Biochemist: How does the starting design, an 85-residue minibinder, sit on its target, a bacterial putative polyhydroxyalkanoic acid system protein?

Target: MSHIAIHRTHSLPLDQARQAAETLAAQLATRYELSYHWQDDALHFERSGVSGCIELEPGAVRVNVRLGFLLVWQKTWLEQEIHRQMDEVFQQADAV

Starting binder: SPLSDEEYRAILKVARRRKRRYLRIFRKYLERGVITEDHFGAVKTLFIIAEVGTLREKVEAYENAFRSLRLYLREVRRLARERGV

Predicted starting complex, target first:
Amino acid sequence: MSHIAIHRTHSLPLDQARQAAETLAAQLATRYELSYHWQDDALHFERSGVSGCIELEPGAVRVNVRLGFLLVWQKTWLEQEIHRQMDEVFQQADAV
Amino acid sequence: SPLSDEEYRAILKVARRRKRRYLRIFRKYLERGVITEDHFGAVKTLFIIAEVGTLREKVEAYENAFRSLRLYLREVRRLARERGV
């Protein structure tokens, strides 16, 4: 079992952070054919062989992904891709 | 060594044919009850992931996918023999 864990700070107000999180989840769902749902301040997403969540914290977002054994060789690329998508959706404090 | 876009596309055409063959093989094992719908779904997930990214990234992802599937197919064939199905 492989695991991806990403923690990122941001300067967004809560309502904008929730919108960004849903945008991220929707983009991942479209690209990777995932389903997702909200539970409290977390978005849970899944399909066969992969599952994870996007958790909102004050001024931060946390993404955790669990990869099944078939996806072990994809871990590094997937982690880089998730970082890239987060950069697009959660504007970093220094980014314009 | 870097390849042209045309060379990457040619490699992908071959890789996608191999993908279709693997899907046919695993579908037969699904129908025989050797693997579950979730296991077959995970094979499909592997190829969905492989199609994301640049041409070069796709080629690399397909190579990684086939590495995983060669190992998995070996296990699936062992289970089928063990169960006599």

Structural biologist: All structures and binding changes here are computed predictions, not observations. On the binder's second helix, Thr45, Leu46, Ile48 and Ile49 cover a target surface including Tyr32, Arg47, Leu71 and Gln74. The third helix meets target Phe69, Leu70, Trp73 and Trp77.

Biochemist: What would you expect from a first step putting tyrosine in place of the binder's Leu46 and isoleucine in place of its Ser68?

Structural biologist: Expect much weaker binding. Leu46 rested against target Leu71 and Gln74, while Ser68 hydrogen-bonded to target Leu70's backbone. The variant has no reliable placement, and neither edit can be blamed alone.

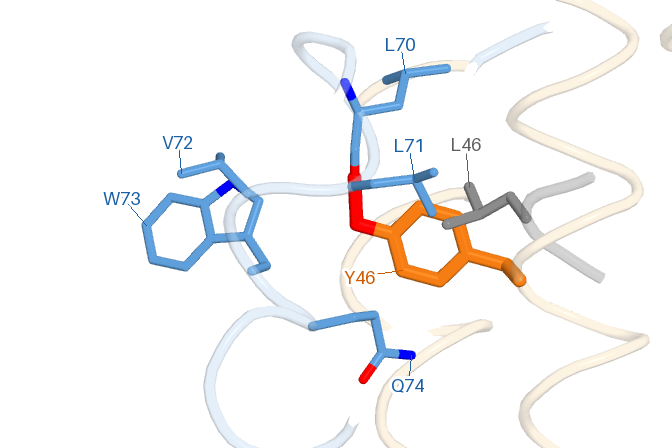
Tyrosine (orange, new) in place of Leu46 (gray, old), with target Leu70, Leu71 and Gln74 (blue). Only one of the repeated predictions is pictured each time, with dashes for its possible hydrogen bonds; the text follows the consensus of the predictions, so the two can differ.

Biochemist: Does isoleucine in place of Ala42 leave binding intact?

Structural biologist: No, predicted binding is badly impaired. This second-helix alanine grazed target Ser48, Gly49, Leu70 and Leu71. With isoleucine no convincing complex forms, perhaps for lack of room.

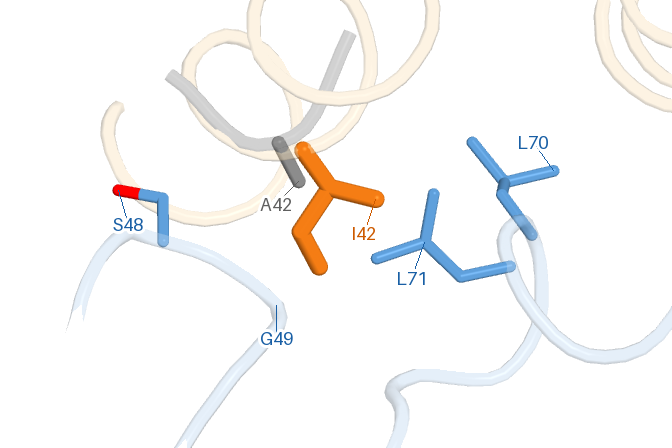
Isoleucine in place of Ala42, with target Ser48, Gly49, Leu70 and Leu71.

Biochemist: Would asparagine in place of Leu46 destabilise the complex?

Structural biologist: No, it is predicted to stabilise it. Leucine's packing gives way to hydrogen bonds with the target's Gln74 and Leu70 backbone, so the amide probably satisfies polar groups that leucine cannot. Binder Ala42 also settles against target Leu70, while binder Ile49 loses target Leu71. This becomes the running best, on which further edits are made.

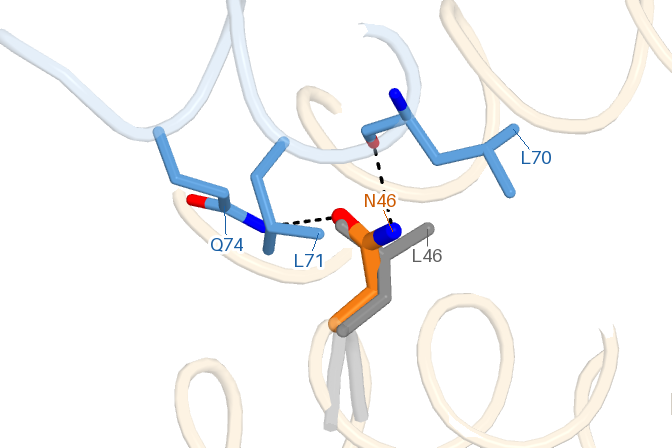
Asparagine in place of Leu46, with target Leu70, Leu71 and Gln74.

Biochemist: Should I worry about isoleucine in place of Thr45, with serine in place of Ala61?

Structural biologist: Yes, binding is predicted to worsen greatly. Isoleucine keeps the packing and adds target Val50, but loses threonine's hydrogen bonds to the target's Arg47 and Ser48 backbone. Serine, on the third helix, adds a bond to target Gln74. Losing threonine's hydroxyl may be the cost, though this step cannot isolate it.

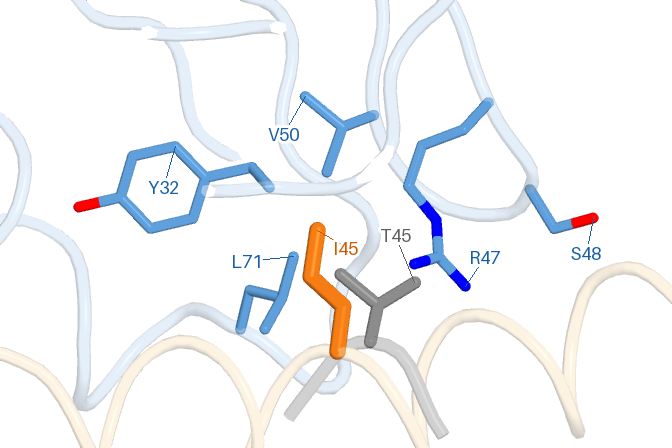
Isoleucine in place of Thr45, with target Arg47, Ser48, Val50 and Leu71.

Biochemist: How would glutamate in place of Val52 and methionine in place of Arg67 change engagement?

Structural biologist: Modelled engagement weakens sharply. In the binder's loop, glutamate hydrogen-bonds to target Tyr32, but loses valine's contact with target Trp77 and approaches target Glu81, which may repel it. Methionine, like arginine, lies against target Trp73. Binder Thr45 also loses its hydrogen bonds, so several causes are possible.

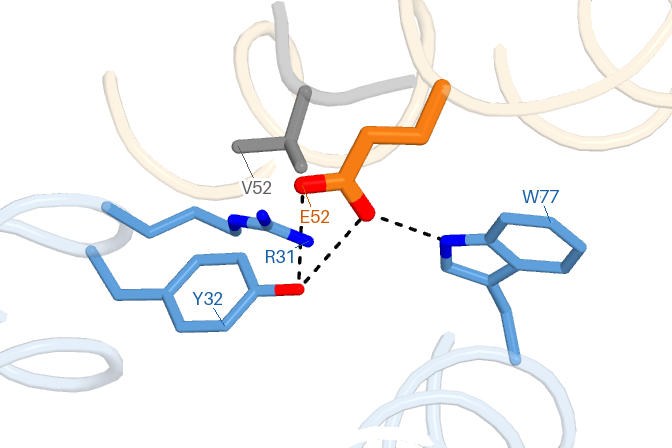
Glutamate in place of Val52, with target Arg31, Tyr32 and Trp77.

Biochemist: How do glycine in place of Ile48 and valine in place of Ile49 alter the interaction?

Structural biologist: The predicted interaction is greatly diminished, with no dependable pose. The isoleucines covered target Tyr32, Glu33, Gln74 and Leu78. Trimming both removes hydrophobic surface, and glycine may also loosen the helix.

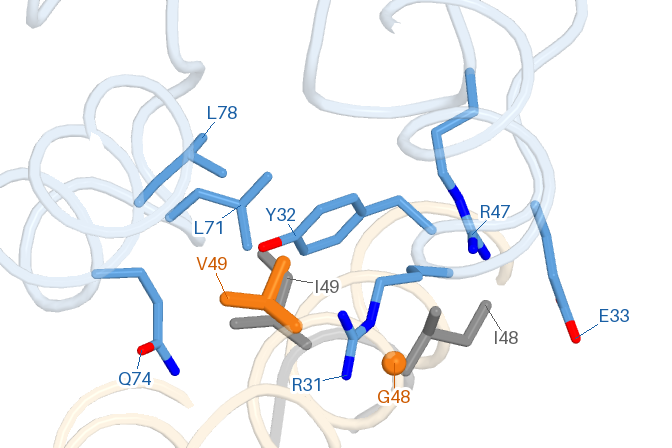
Glycine and valine in place of Ile48 and Ile49, with target Tyr32, Glu33, Gln74 and Leu78.

Biochemist: What would you expect from tryptophan in place of Ala42?

Structural biologist: Expect far weaker binding. Alanine nestled against target Leu70, whereas this variant finds no trustworthy fit. Together with isoleucine earlier, that suggests a space too tight for bulk.

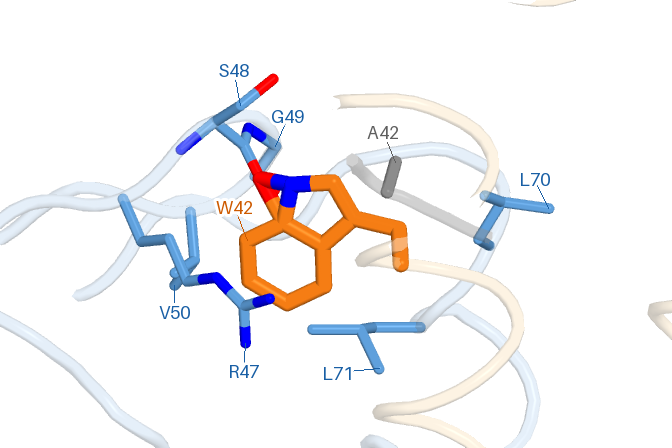
Tryptophan in place of Ala42, with target Ser48, Gly49, Leu70 and Leu71.

Biochemist: Does threonine in place of Ser68 leave binding intact?

Structural biologist: No, it impairs predicted binding. The hydrogen bond from the third helix to target Leu70's backbone becomes simple packing against that residue. Threonine's extra methyl may fit awkwardly.

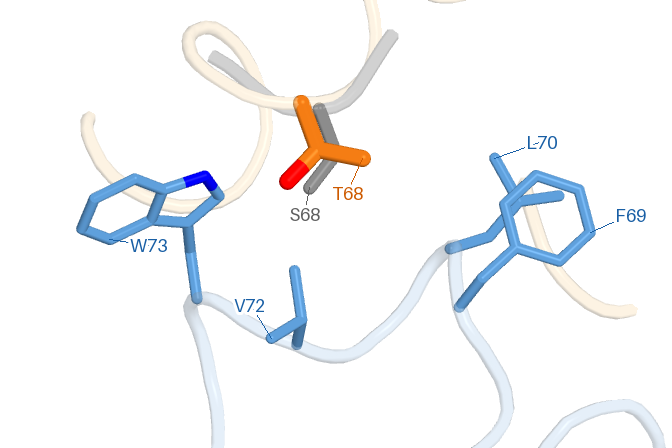
Threonine in place of Ser68, with target Phe69, Leu70 and Trp73.

Biochemist: Would alanine in place of Ser68 destabilise the complex?

Structural biologist: No, the modelled complex is stabilised, and alanine joins Asn46 in the running best. It gives up serine's hydrogen bond and only brushes target Leu70 and Trp73, so contacts don't explain the gain. Its small size and preference for helices might.

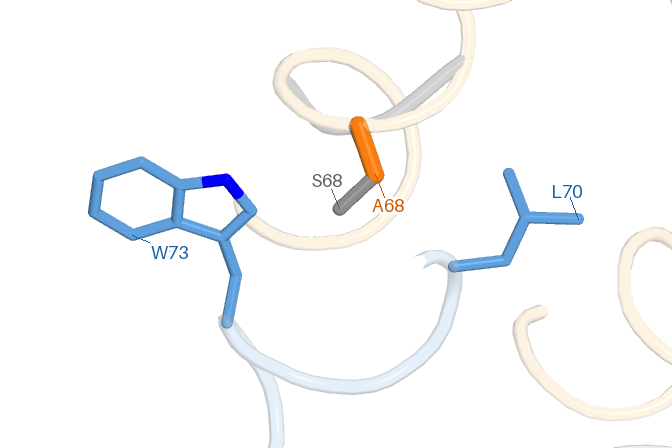
Alanine in place of Ser68, with target Leu70 and Trp73.

Biochemist: Is asparagine in place of Asp38 a concern?

Structural biologist: No, predicted binding hardly moves. On the second helix, either residue only skims the target around Ser48, so the charge seems unimportant. Asp38 stays.

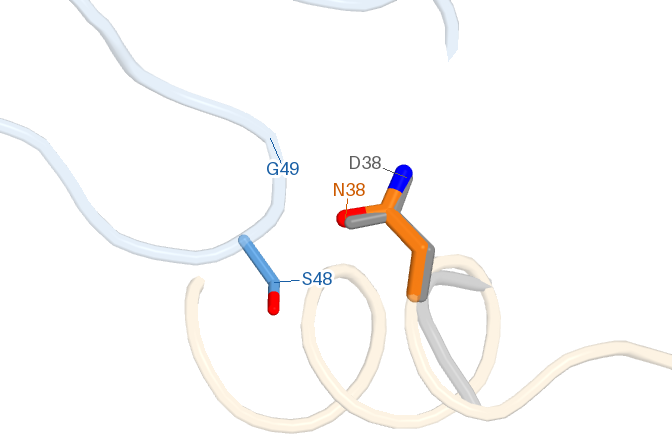
Asparagine in place of Asp38, with target Ser48 and Gly49.

Biochemist: How would lysine in place of Ala61 and phenylalanine in place of Tyr72 change engagement?

Structural biologist: They strengthen predicted engagement, and both enter the running best. Lysine keeps the backbone hydrogen bond to target Gln74 and adds contact with target Trp77, whose ring suits a long, positively charged side chain. Phenylalanine retains tyrosine's packing with target Phe69 and Leu70. Binder Glu57 loses a salt bridge to target Arg84. Either edit, or both, could account for the gain.

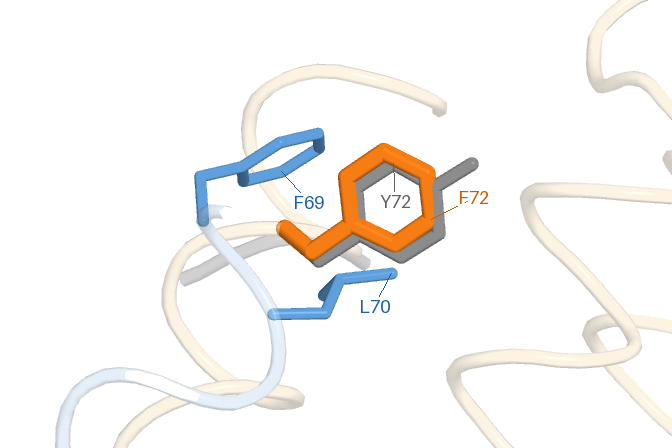
Phenylalanine in place of Tyr72, with target Phe69 and Leu70.

Biochemist: Does leucine in place of His39 leave binding intact?

Structural biologist: Yes, predicted binding is essentially untouched. Both side chains lean from the second helix onto target Phe69, and the running best keeps histidine.

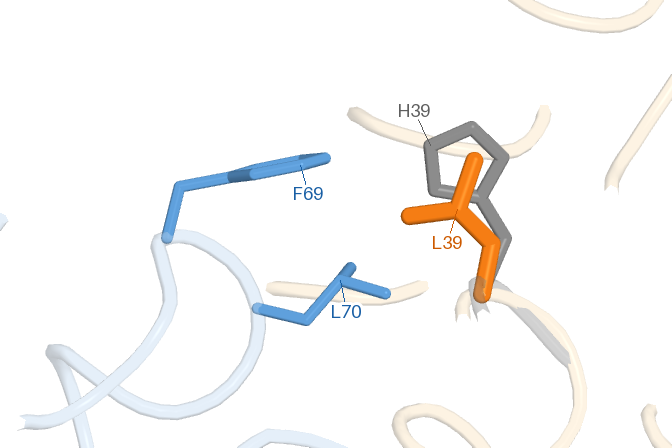
Leucine in place of His39, with target Phe69 and Leu70.

Biochemist: Would tyrosine in place of Ile48 destabilise the complex?

Structural biologist: Yes, severely, by prediction. Tyrosine gains a hydrogen bond to target Glu33 and contact with target Arg47, but abandons target Tyr32. Isoleucine's hydrophobic fit against that ring is probably worth more.

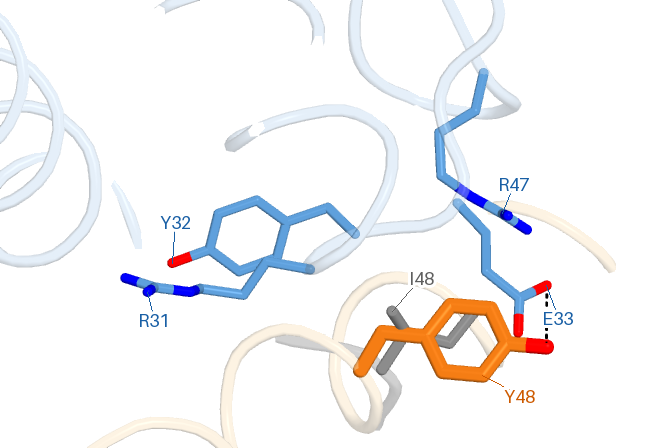
Tyrosine in place of Ile48, with target Tyr32, Glu33 and Arg47.

Biochemist: Should I worry about aspartate in place of His39?

Structural biologist: No, it seems to leave predicted binding alone. Contact with target Phe69 goes, while binder Asp38 gains a hydrogen bond to target Ser48. The position looks tolerant, and the edit isn't kept.

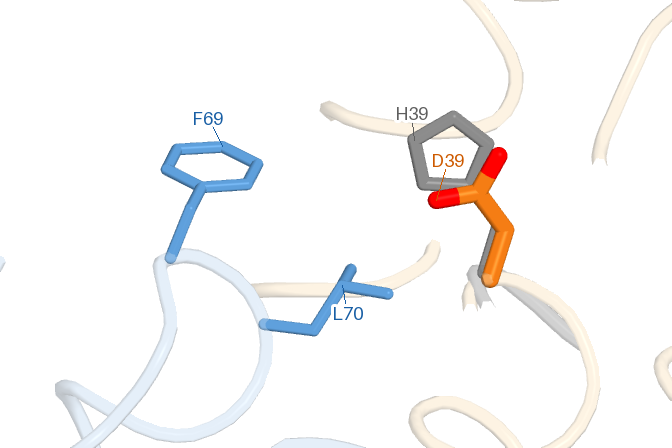
Aspartate in place of His39, with target Phe69 and Leu70.

Biochemist: How would tryptophan in place of Lys61 and methionine in place of Ala68 change engagement?

Structural biologist: Computed engagement falls steeply. Tryptophan keeps lysine's partners, and methionine presses more closely on target Leu70 and Trp73, but binder Ile49 loses target Leu78. Bulk at either position may prop the interface apart.

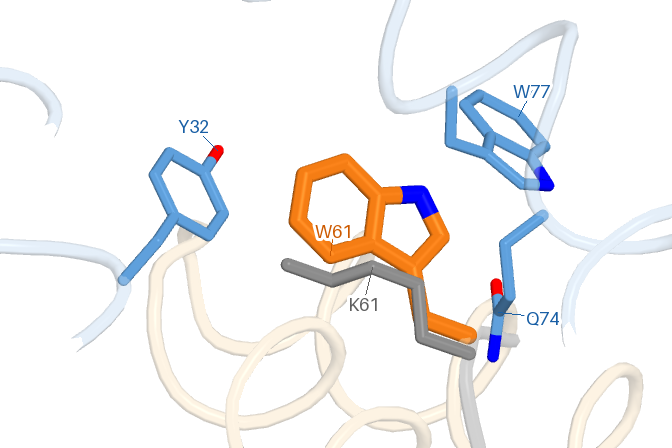
Tryptophan in place of Lys61, with target Tyr32, Gln74 and Trp77.

Biochemist: How does arginine in place of Lys44 alter the interaction?

Structural biologist: The predicted interaction is about the same. This second-helix lysine scarcely reached target Arg47. Arginine brings the two positive charges close without evident cost, but Lys44 stays.

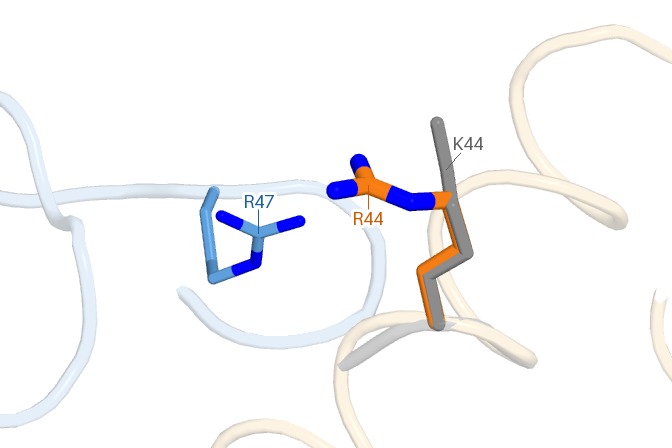
Arginine in place of Lys44, with target Arg47.

Biochemist: What would you expect from alanine in place of Asn46?

Structural biologist: Expect weaker binding. The hydrogen bonds to target Leu70 and Gln74 vanish, and packing shifts elsewhere, with binder Ile49 regaining target Leu71. This suggests asparagine helps through its amide, beyond merely removing leucine's bulk.

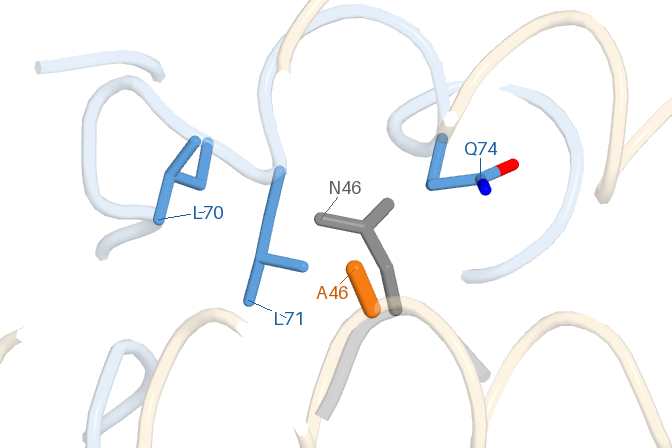
Alanine in place of Asn46, with target Leu70, Leu71 and Gln74.

Biochemist: Do isoleucine in place of Asp38 and proline in place of Ala65 leave binding intact?

Structural biologist: No, predicted binding suffers greatly, and the binder's placement becomes uncertain. Asp38 and Ala65 made only glancing contact with target Ser48 and Gln74, respectively. Proline could disrupt the third helix, though this step doesn't separate the edits.

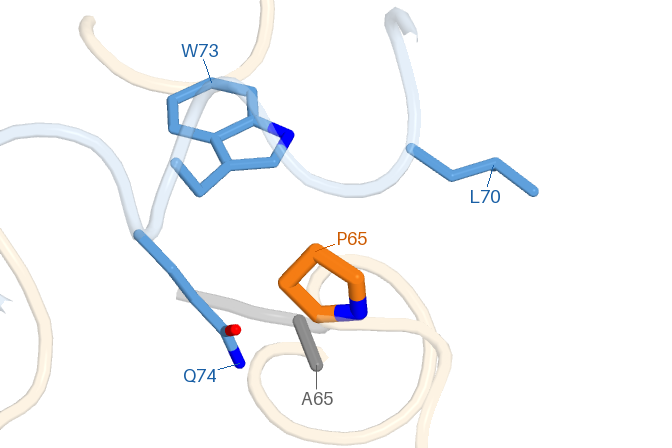
Proline in place of Ala65, with target Leu70, Trp73 and Gln74.

Biochemist: Which design comes out best overall?

Structural biologist: The one carrying Asn46, Lys61, Ala68 and Phe72, predicted to bind far better than the start, with a confidently modelled interface.

Final binder: SPLSDEEYRAILKVARRRKRRYLRIFRKYLERGVITEDHFGAVKTNFIIAEVGTLREKVEKYENAFRALRLFLREVRRLARERGV

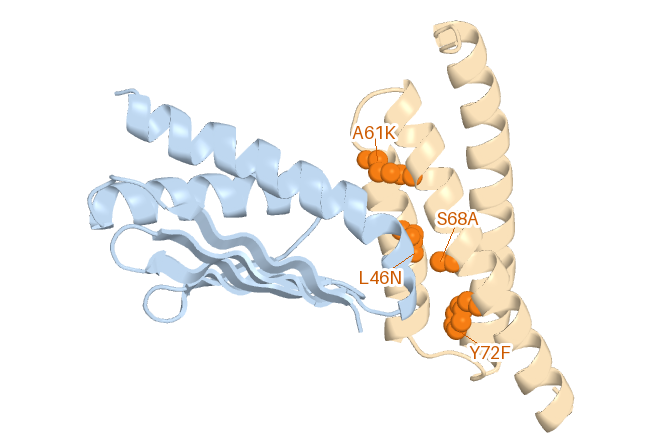
The final complex, with the target pale blue, the binder pale orange and changed side chains as orange spheres.

Biochemist: So what does this target want from a binder?

Structural biologist: The predictions favor hydrogen bonds beside well-fitted hydrophobic packing. On the binder's second helix, that means Thr45 bonding to the target's Arg47 and Ser48 backbone, Asn46 bonding to its Gln74 and Leu70 backbone, and isoleucines at 48 and 49 covering its Tyr32. On the third, they favor Lys61 against target Trp77 and Phe72 against target Phe69 and Leu70, though these are supported only as a pair. Alanine suits binder positions 42 and 68, while 38, 39 and 44 accept some changes without gain.

They disfavor bulk at 42, threonine at 68, tyrosine at 48 and losing the amide at 46. Paired edits also caution, less firmly, against removing the hydroxyl at 45, trimming the isoleucines, or placing negative charge at 52, a large side chain at 68 or proline within the third helix.